Swapping side chains on a minibinder for a DUF1415 protein

The target is a DUF1415 domain-containing protein from Gammaproteobacteria, possibly just one domain of it: MEKTCPINQTRQWLEEVVIGLNLCPFARKPFTAGQVRFAVSDSRNVETLLGDLHEELDHMDRVSAEEVDTTLLIITDQLDDFLDYNDVLDLADGLLEQQGWEGTYQIASFHPAYQFADTTADDPENYTNRAPYPILHILREASLDKGLASYPNPEQIPERNIATLNGLNEAQWQALFGGLPGAHR

The starting design is a 64-residue minibinder: MEYYYVEVTVRDEDGRAIALYLRPNVPADEAEETAEEIVDRLLEEYGSDVTVTYRIRRFYFGIV

Computed backbone of the complex, before any changes:
């Protein structure tokens, strides 16, 4: 089944880019403990995608953080346009509010064409949030609070990430990002 | 110590998003002012044919 290919691509990105470059210092522990869930939405419309998101939130609400600390919901068949993807984030937050999950979960964003304000598309700083697919990343607020409580100077993480990305040579860059965006089988 | 994520969206007359401005790591006591400054700048840049809205989210480091 082709669905395992997006999961493997995303797992490799998480291991080699996010963890390997230390872009998120909180990712290694849950990853090595087997607490990261990778789920695929092959939906082709927003209503069905929000249904898939709701199911993943229900799942996380039924299990402990030791079983599933966080979920990456991988979107394989829609939302190639970053602005369209970003509109869905508003709806995802609305789902959290409607279900009473504000303060319990939050949605972080990843997209192959992610772009921060006042950058050009090719600026290295955009790559902190570029994944092989559009992703709705479900985070537990309690897990974030715990990680932040023991981490000095978390406000410096974005600046450190930019410096890390700017320090990559061409060979490193090609090895880590050469297949983006949309590299699937 | 609280930091926010400021998201500003420009939409055309049909409601389609045509630009997105993302500012992570904004101090909580500056978030509304930062958002309003970006909105004002974008209204001047894009003119009266657009709608500019913003969202302020508490966000600790799910950027990656």
């Amino acid at each position: 089944m082709e669905k395992t290919c997006p999961i493997n691509q995303t797992r490799q990105w998480l291991e080699e880019v996010v963890i390997g470059l230390n872009l998120c210092p909180f990712a290694r522990k849950p990853f090595t403990a087997g607490q990261v869930r990778f789920a695929v939405s092959d939906s082709r419309n927003v209503e069905t995608l929000l249904g898939d998101l709701h199911e993943e939130l229900d799942h996380m609400d039924r299990v402990s953080a030791e079983e599933v600390d966080t979920t990456l919901l991988i979107i394989t068949d829609q939302l190639d346009d970053f602005l369209d993807y970003n509109d869905v984030l508003d709806l995802a937050d609305g789902l959290l509010e409607q279900q009473g999950w504000e303060g319990t979960y939050q949605i972080a964003s990843f997209h192959p064409a992610y772009q921060f304000a006042d950058t050009t598309a090719d600026d290295p700083e955009n790559y902190t949030n570029r994944a092989p697919y559009p992703i709705l990343h479900i985070l537990r607020e309690a897990s974030l609070d715990k990680g932040l409580a023991s981490y000095p100077n978390p406000e410096q993480i974005p600046e450190r990430n930019i410096a890390t990305l700017n320090g990559l040579n061409e060979a490193q860059w090609q090895a880590l990002f050469g297949g983006l965006p949309g590299a699937h089988r | 110590m609280e930091y926010y994520y400021v998201e500003v969206t420009v939409r055309d007359e049909d409601g389609r998003a045509i630009a997105l401005y993302l500012r992570p790591n904004v101090p909580a006591d500056e978030a509304e002012e930062t958002a309003e400054e970006i909105v004002d700048r974008l209204l001047e840049e894009y003119g009266s044919d657009v709608t500019v809205t913003y969202r302020i989210r508490r966000f600790y480091f799910g950027i990656v």

All structures and outcomes here are computed predictions, and none is an experimental measurement.

The site combines nonpolar patches with many acidic side chains. The binder's second strand lays Leu20 and Leu22 against a surface that includes target Phe82, Leu83, Tyr114 and Phe116. Its third strand offers Arg55, Arg57 and Arg58 to target Asp90, Asp93 and Glu141, and the loop that follows reaches target Leu148 and Pro154. Each variant is made from the best design so far, called the template, and compared with it.

I63T is predicted to be harmless, but is not kept. Binder Ile63, in the C-terminal loop, only grazes target Ser109, Phe110 and Asn129, so a smaller, more polar residue may have little to lose. The variant's pose is too uncertain to show what threonine touches.

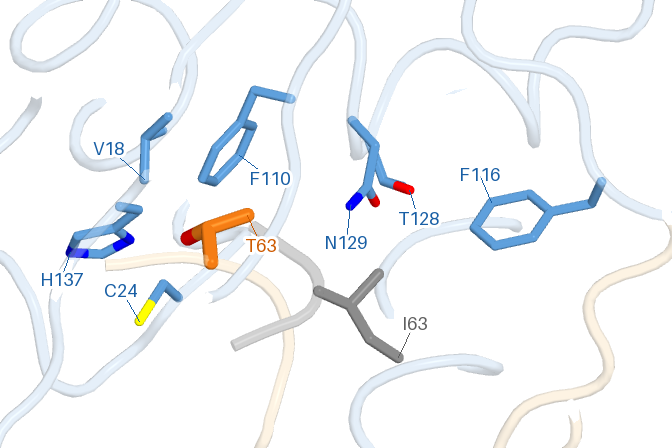
I63T laid onto the template's pose near target Phe110, Phe116 and Asn129, with the old side chain gray, the new one orange and target residues blue. Throughout, dashed lines are the polar contacts of just the one model drawn; some don't hold up in repeat predictions, and the text doesn't count them.

L20E/L22Y reduces predicted binding. Binder Leu20 rests on target Phe82, Leu83 and Asn86, and Leu22 on Phe82, Tyr114 and Phe116. A charge on this largely nonpolar surface could be costly, as could a bulky ring, but the variant has no reliable pose and the two effects cannot be separated.

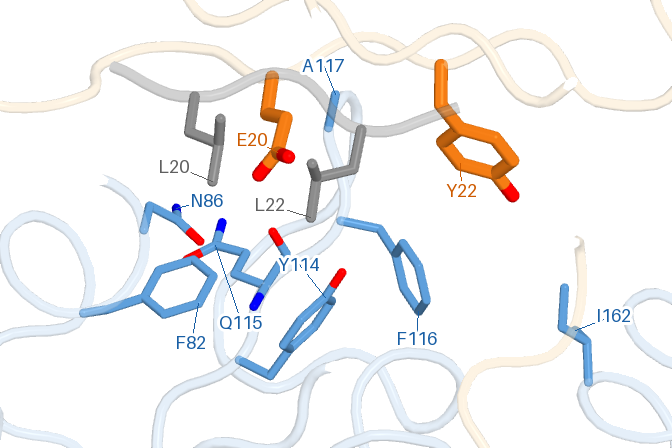
L20E/L22Y with target Phe82, Asn86, Tyr114 and Phe116.

R57A is predicted to destabilize the complex. Binder Arg57 forms a salt bridge with target Asp93 and a hydrogen bond to the backbone of Ile107. Alanine's methyl group can do neither, which probably explains the loss, although the variant cannot be placed with confidence.

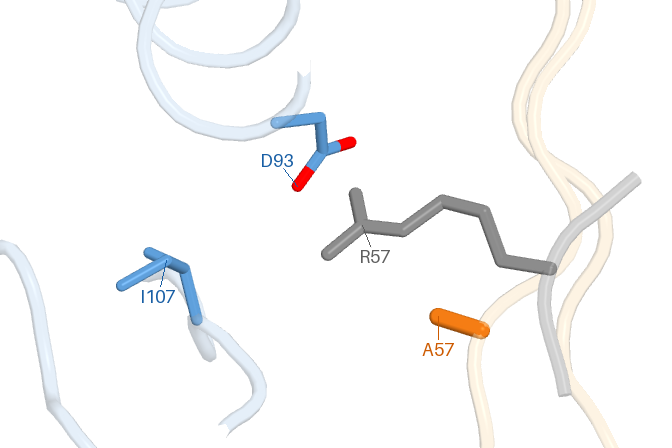
R57A with target Asp93 and Ile107.

With A19I, predicted binding is essentially unchanged, and the template stays. This second-strand position only brushes target Leu83 with either side chain, so the added hydrocarbon finds little new surface to cover.

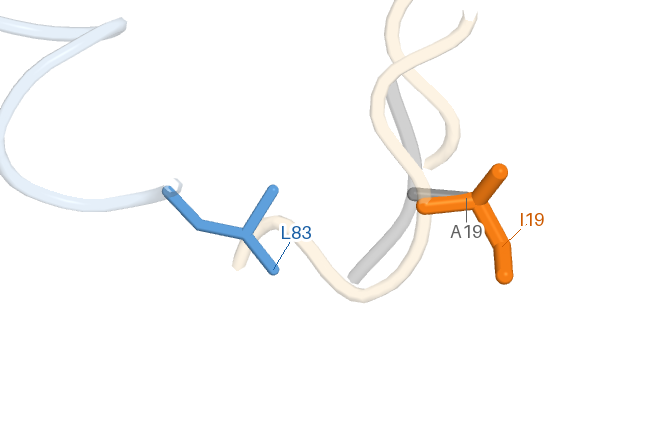
A19I with target Leu83.

N25D is predicted to be harmful. Binder Asn25, in a loop, lies on target Pro158 and hydrogen-bonds to the backbone of Glu155. Aspartate has a similar shape but lacks the amide donor and brings negative charge near a glutamate. Either could matter, though the new pose is unresolved.

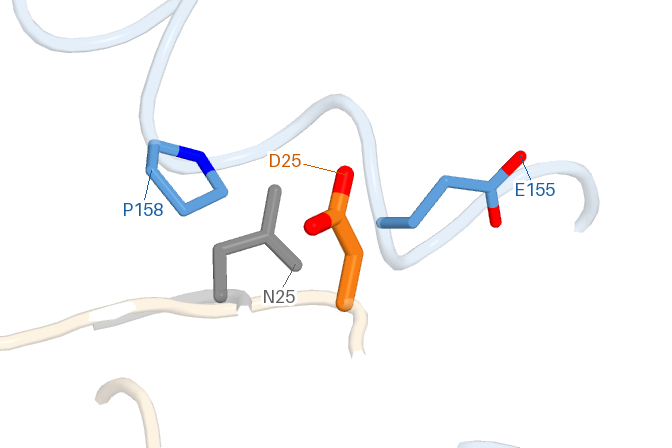
N25D with target Glu155 and Pro158.

F59N leaves predicted binding about where it was and is set aside. Neither residue keeps a steady hold on the target from this loop position. Binder Asn25 also loses its hydrogen bond to target Glu155, suggesting that this bond alone does not explain the preference for asparagine at 25.

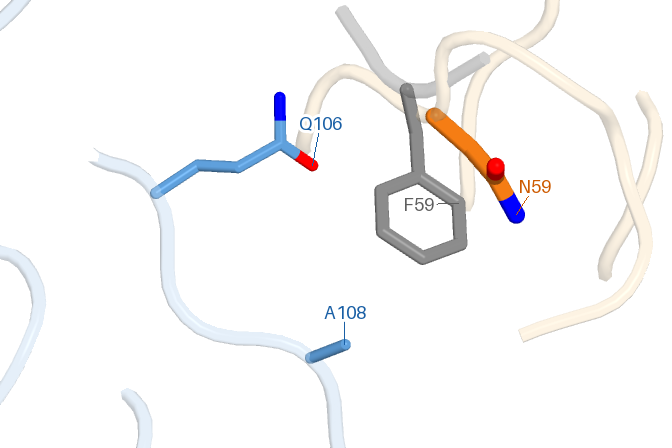
F59N with target Gln106 and Ala108.

L22M/R57I is predicted to weaken the complex, and yields no dependable pose. Methionine is a more flexible partner for the target's aromatic patch, while isoleucine cannot reproduce the salt bridge to target Asp93. The earlier alanine result makes losing binder Arg57 a plausible cause, but methionine's share is unknown.

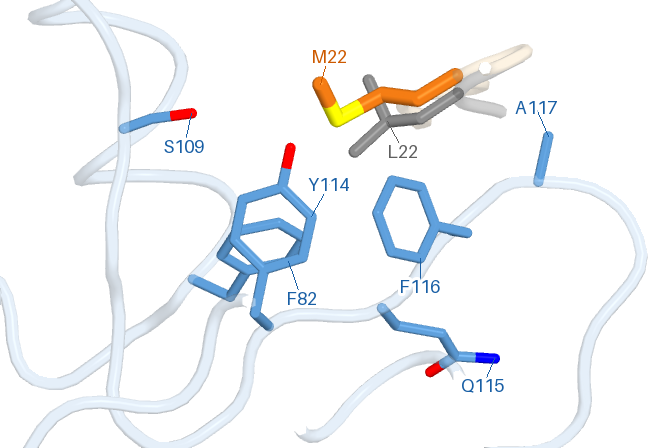
L22M, from L22M/R57I, with target Phe82, Tyr114 and Phe116.

R41Y/I63M has little effect on predicted binding and is not adopted. Tyrosine removes the charge that binder Arg41, on the helix, pairs with target Asp118, and methionine replaces the lightly engaged Ile63. That salt bridge may be dispensable, though the pose is uncertain and the swaps could offset each other.

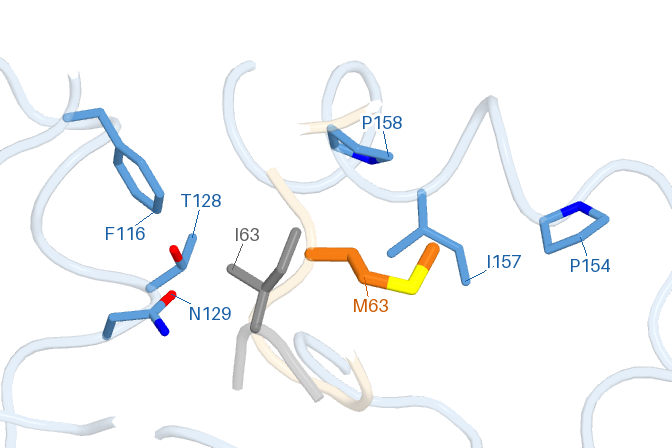
I63M, from R41Y/I63M, with target Phe116, Asn129 and Ile157.

R55K is predicted to be harmless, with no gain to carry forward. Binder Arg55 lies against target Asp90 and Asp93 and forms salt bridges with both. Lysine preserves the positive charge, which may be enough, but its contacts cannot be read reliably.

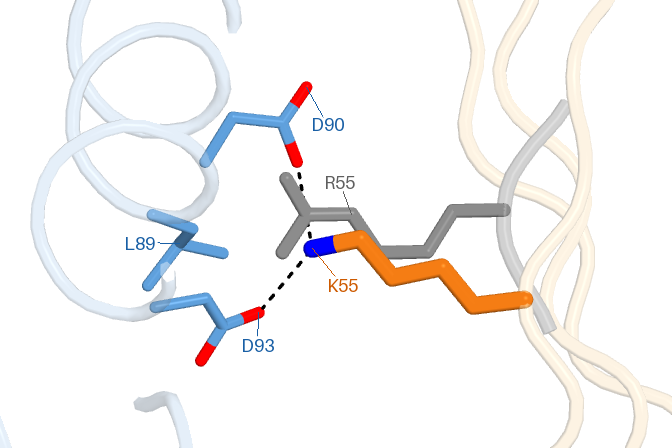
R55K with target Leu89, Asp90 and Asp93.

E7N/F59S improves predicted binding and becomes the template. Binder Glu7, on the first strand, sits close to the like-charged target Asp90, whereas neutral Asn7 hydrogen-bonds to target Asn86. Ser59, like the phenylalanine it replaces, has no steady partner. Elsewhere, binder Arg55 gains contact with target Leu89 and the Arg58 backbone bonds to target Gln106, while the Asn25 hydrogen bond disappears. Relief of charge repulsion is a reasonable inference, though neither swap is tested alone.

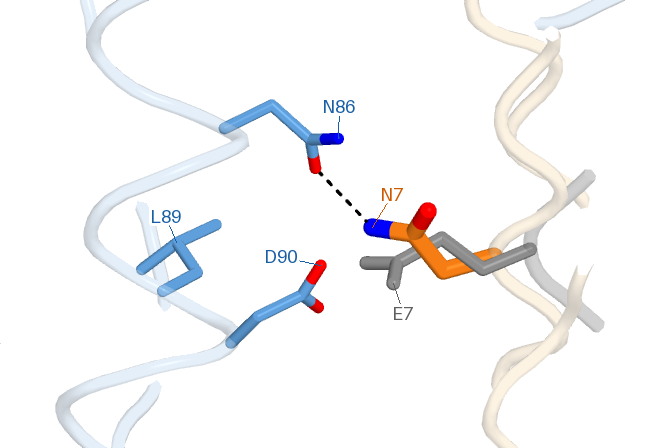
E7N, from E7N/F59S, with target Asn86, Leu89 and Asp90.

L22I is predicted to stabilize the complex and is kept. Both residues cover target Phe82, Tyr114 and Phe116 and form a backbone-to-backbone hydrogen bond with Ala117, so the contacts do not explain the gain. Isoleucine branches at its beta carbon, a shape that favors strands, and may steady this one or fit the rings more snugly.

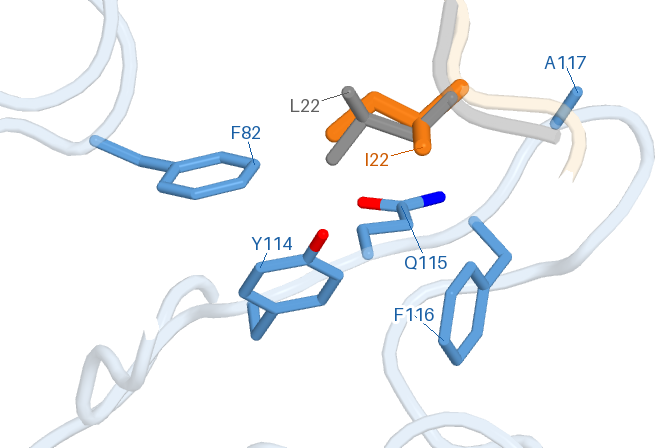
L22I with target Phe82, Tyr114, Phe116 and Ala117.

Y5N/F61P is predicted to be helpful, and both swaps join the template. Binder Tyr5, which hydrogen-bonds to target Tyr114 in the starting design, has no steady contact by now, and neither does Asn5. In the loop, Phe61 covers target Pro154, Glu155, Ile157 and Pro158, while Pro61 sits on Leu148 and Pro154. Binder Tyr60 gains contact with target Asp145, and Ile63 leaves target Cys24. Proline's rigid ring may settle the loop, but the credit belongs to the pair.

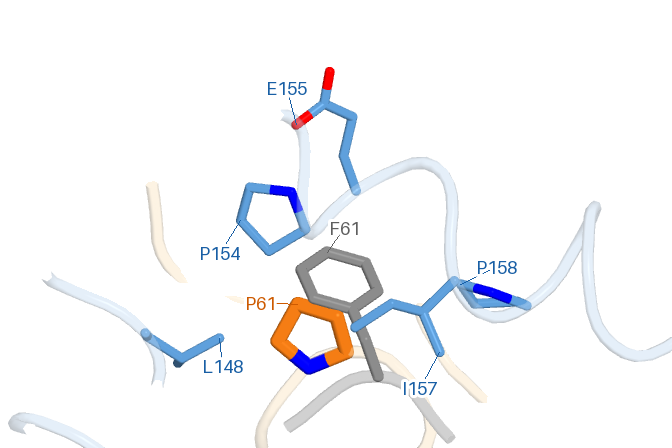
F61P, from Y5N/F61P, with target Leu148, Pro154 and Ile157.

Predicted binding falls with A19V/P61W. Val19, like alanine, only skims target Leu83. Trp61 leaves target Leu148 for the surface that phenylalanine occupied, and binder Ile63 picks up target Cys24 and Leu144. Meanwhile, binder Asn25 loses target Pro158, Tyr60 loses Gln106, and Arg41 loses its salt bridge to Asp118. Since position 19 tolerates isoleucine in the starting design, the large ring is the likelier cause, though it is not isolated.

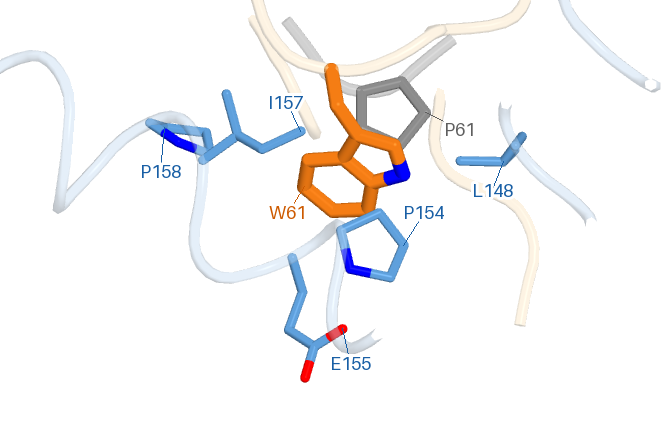
P61W, from A19V/P61W, with target Leu148, Pro154, Ile157 and Pro158.

I22T/R58S is predicted to be very harmful. Thr22 retains only glancing contact with target Tyr114, Phe116 and Ala117, and the backbone hydrogen bond is gone. Ser58 gives up arginine's salt bridge to target Glu141, and binder Leu20 slips off target Leu83. Threonine is also beta-branched but is smaller and polar, so branching alone may not suffice. With both regions disturbed, neither swap can take all the blame.

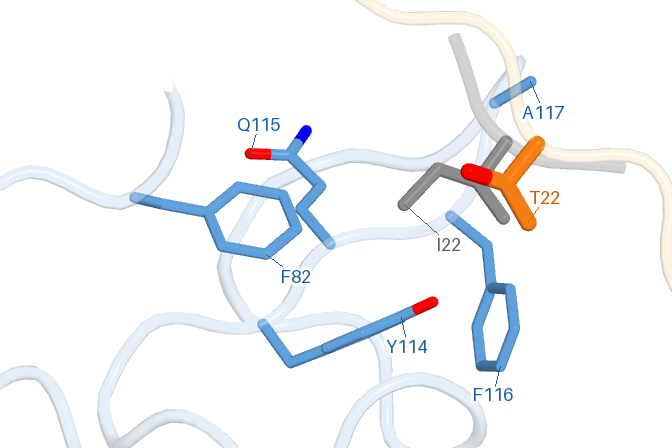
I22T, from I22T/R58S, with target Phe82, Tyr114, Phe116 and Ala117.

L20I raises predicted binding and enters the template. Isoleucine lies on target Phe82, Leu83 and Asn86 just as leucine does. As at position 22, no new partner accounts for the gain, which may come from strand preference or a closer nonpolar fit.

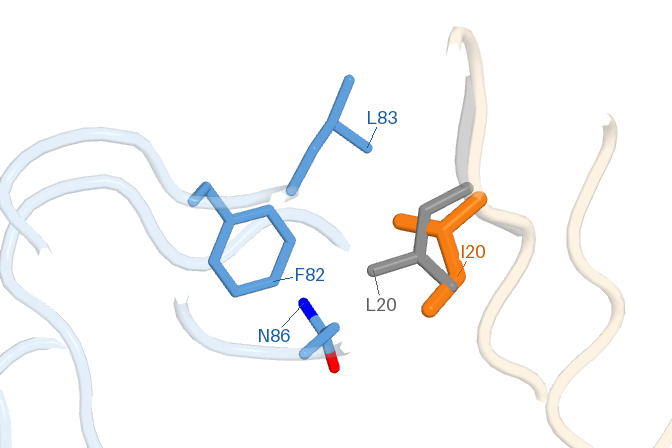
L20I with target Phe82, Leu83 and Asn86.

I63Y is predicted to destabilize the complex. Binder Ile63 now lightly touches target Gln106, Ala108 and Leu139, whereas tyrosine presses against Cys24, Phe26, His137, Leu139 and Leu144. At the same time, binder Tyr60 loses its contact with target Asp145 and its hydrogen bond to the Glu141 backbone. Accommodating the ring seems to cost the loop more than the new packing returns.

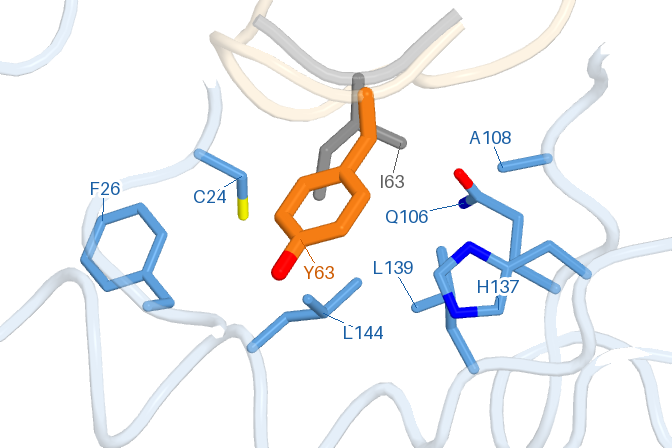
I63Y with target Cys24, Phe26, His137, Leu139 and Leu144.

With G62A/I63Y, predicted binding is reduced. Binder Gly62 grazes target Ile157 and Pro158, while Ala62 meets Cys24, and Tyr63 occupies much the same pocket as it does alone. The binder's Arg58 backbone bonds to target Gln106, but Tyr60 suffers the same losses and Asn25 leaves target Pro158. Adding alanine does not rescue the tyrosine swap.

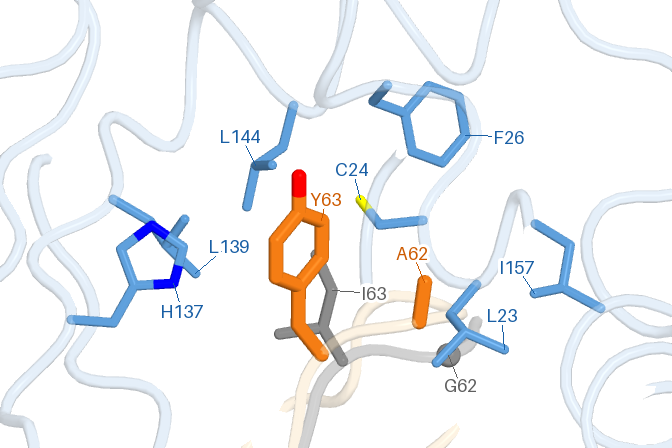
G62A/I63Y with target Cys24, Phe26, His137, Leu139 and Leu144.

The best design overall carries Y5N/E7N/L20I/L22I/F59S/F61P. It is predicted to bind far better than the starting design, and its interface is modelled with confidence: MEYYNVNVTVRDEDGRAIAIYIRPNVPADEAEETAEEIVDRLLEEYGSDVTVTYRIRRSYPGIV

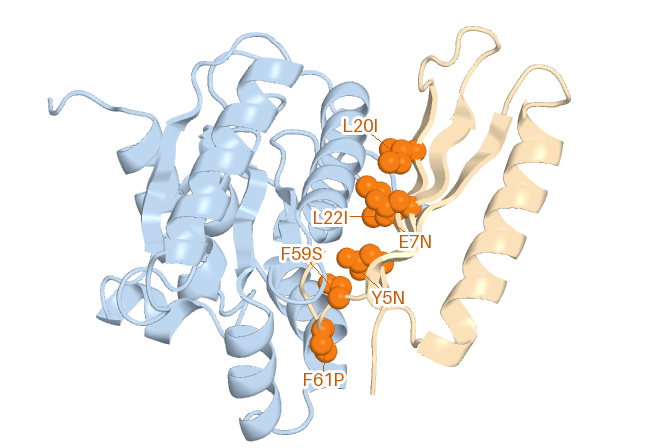
The whole final complex, with the target pale blue, the binder pale orange and side chains that differ from the start shown as orange spheres.

Against this target, the predictions favor a nonpolar second strand, with isoleucine at binder positions 20 and 22 covering target Phe82, Leu83, Tyr114 and Phe116. They also favor positive charge along the third strand: Arg57 for target Asp93, arginine or perhaps lysine at 55 for Asp90 and Asp93, and probably Arg58 for Glu141 and Asp145. In the loop, the preferred arrangement has binder Tyr60 against target Glu141, Leu144 and Asp145, a compact Pro61 on Leu148 and Pro154, and the Val64 backbone bonded to Ser109. Binder positions 19 and 59 appear permissive.

The predictions argue against aspartate at binder position 25, tyrosine at 63 and removing the arginine at 57. Less certainly, because the evidence comes from paired swaps, they disfavor an acid at 7, charged or polar residues at 20 and 22, and a large ring at 61. Extra packing is favored only with caution, since here it can displace contacts the loop already makes.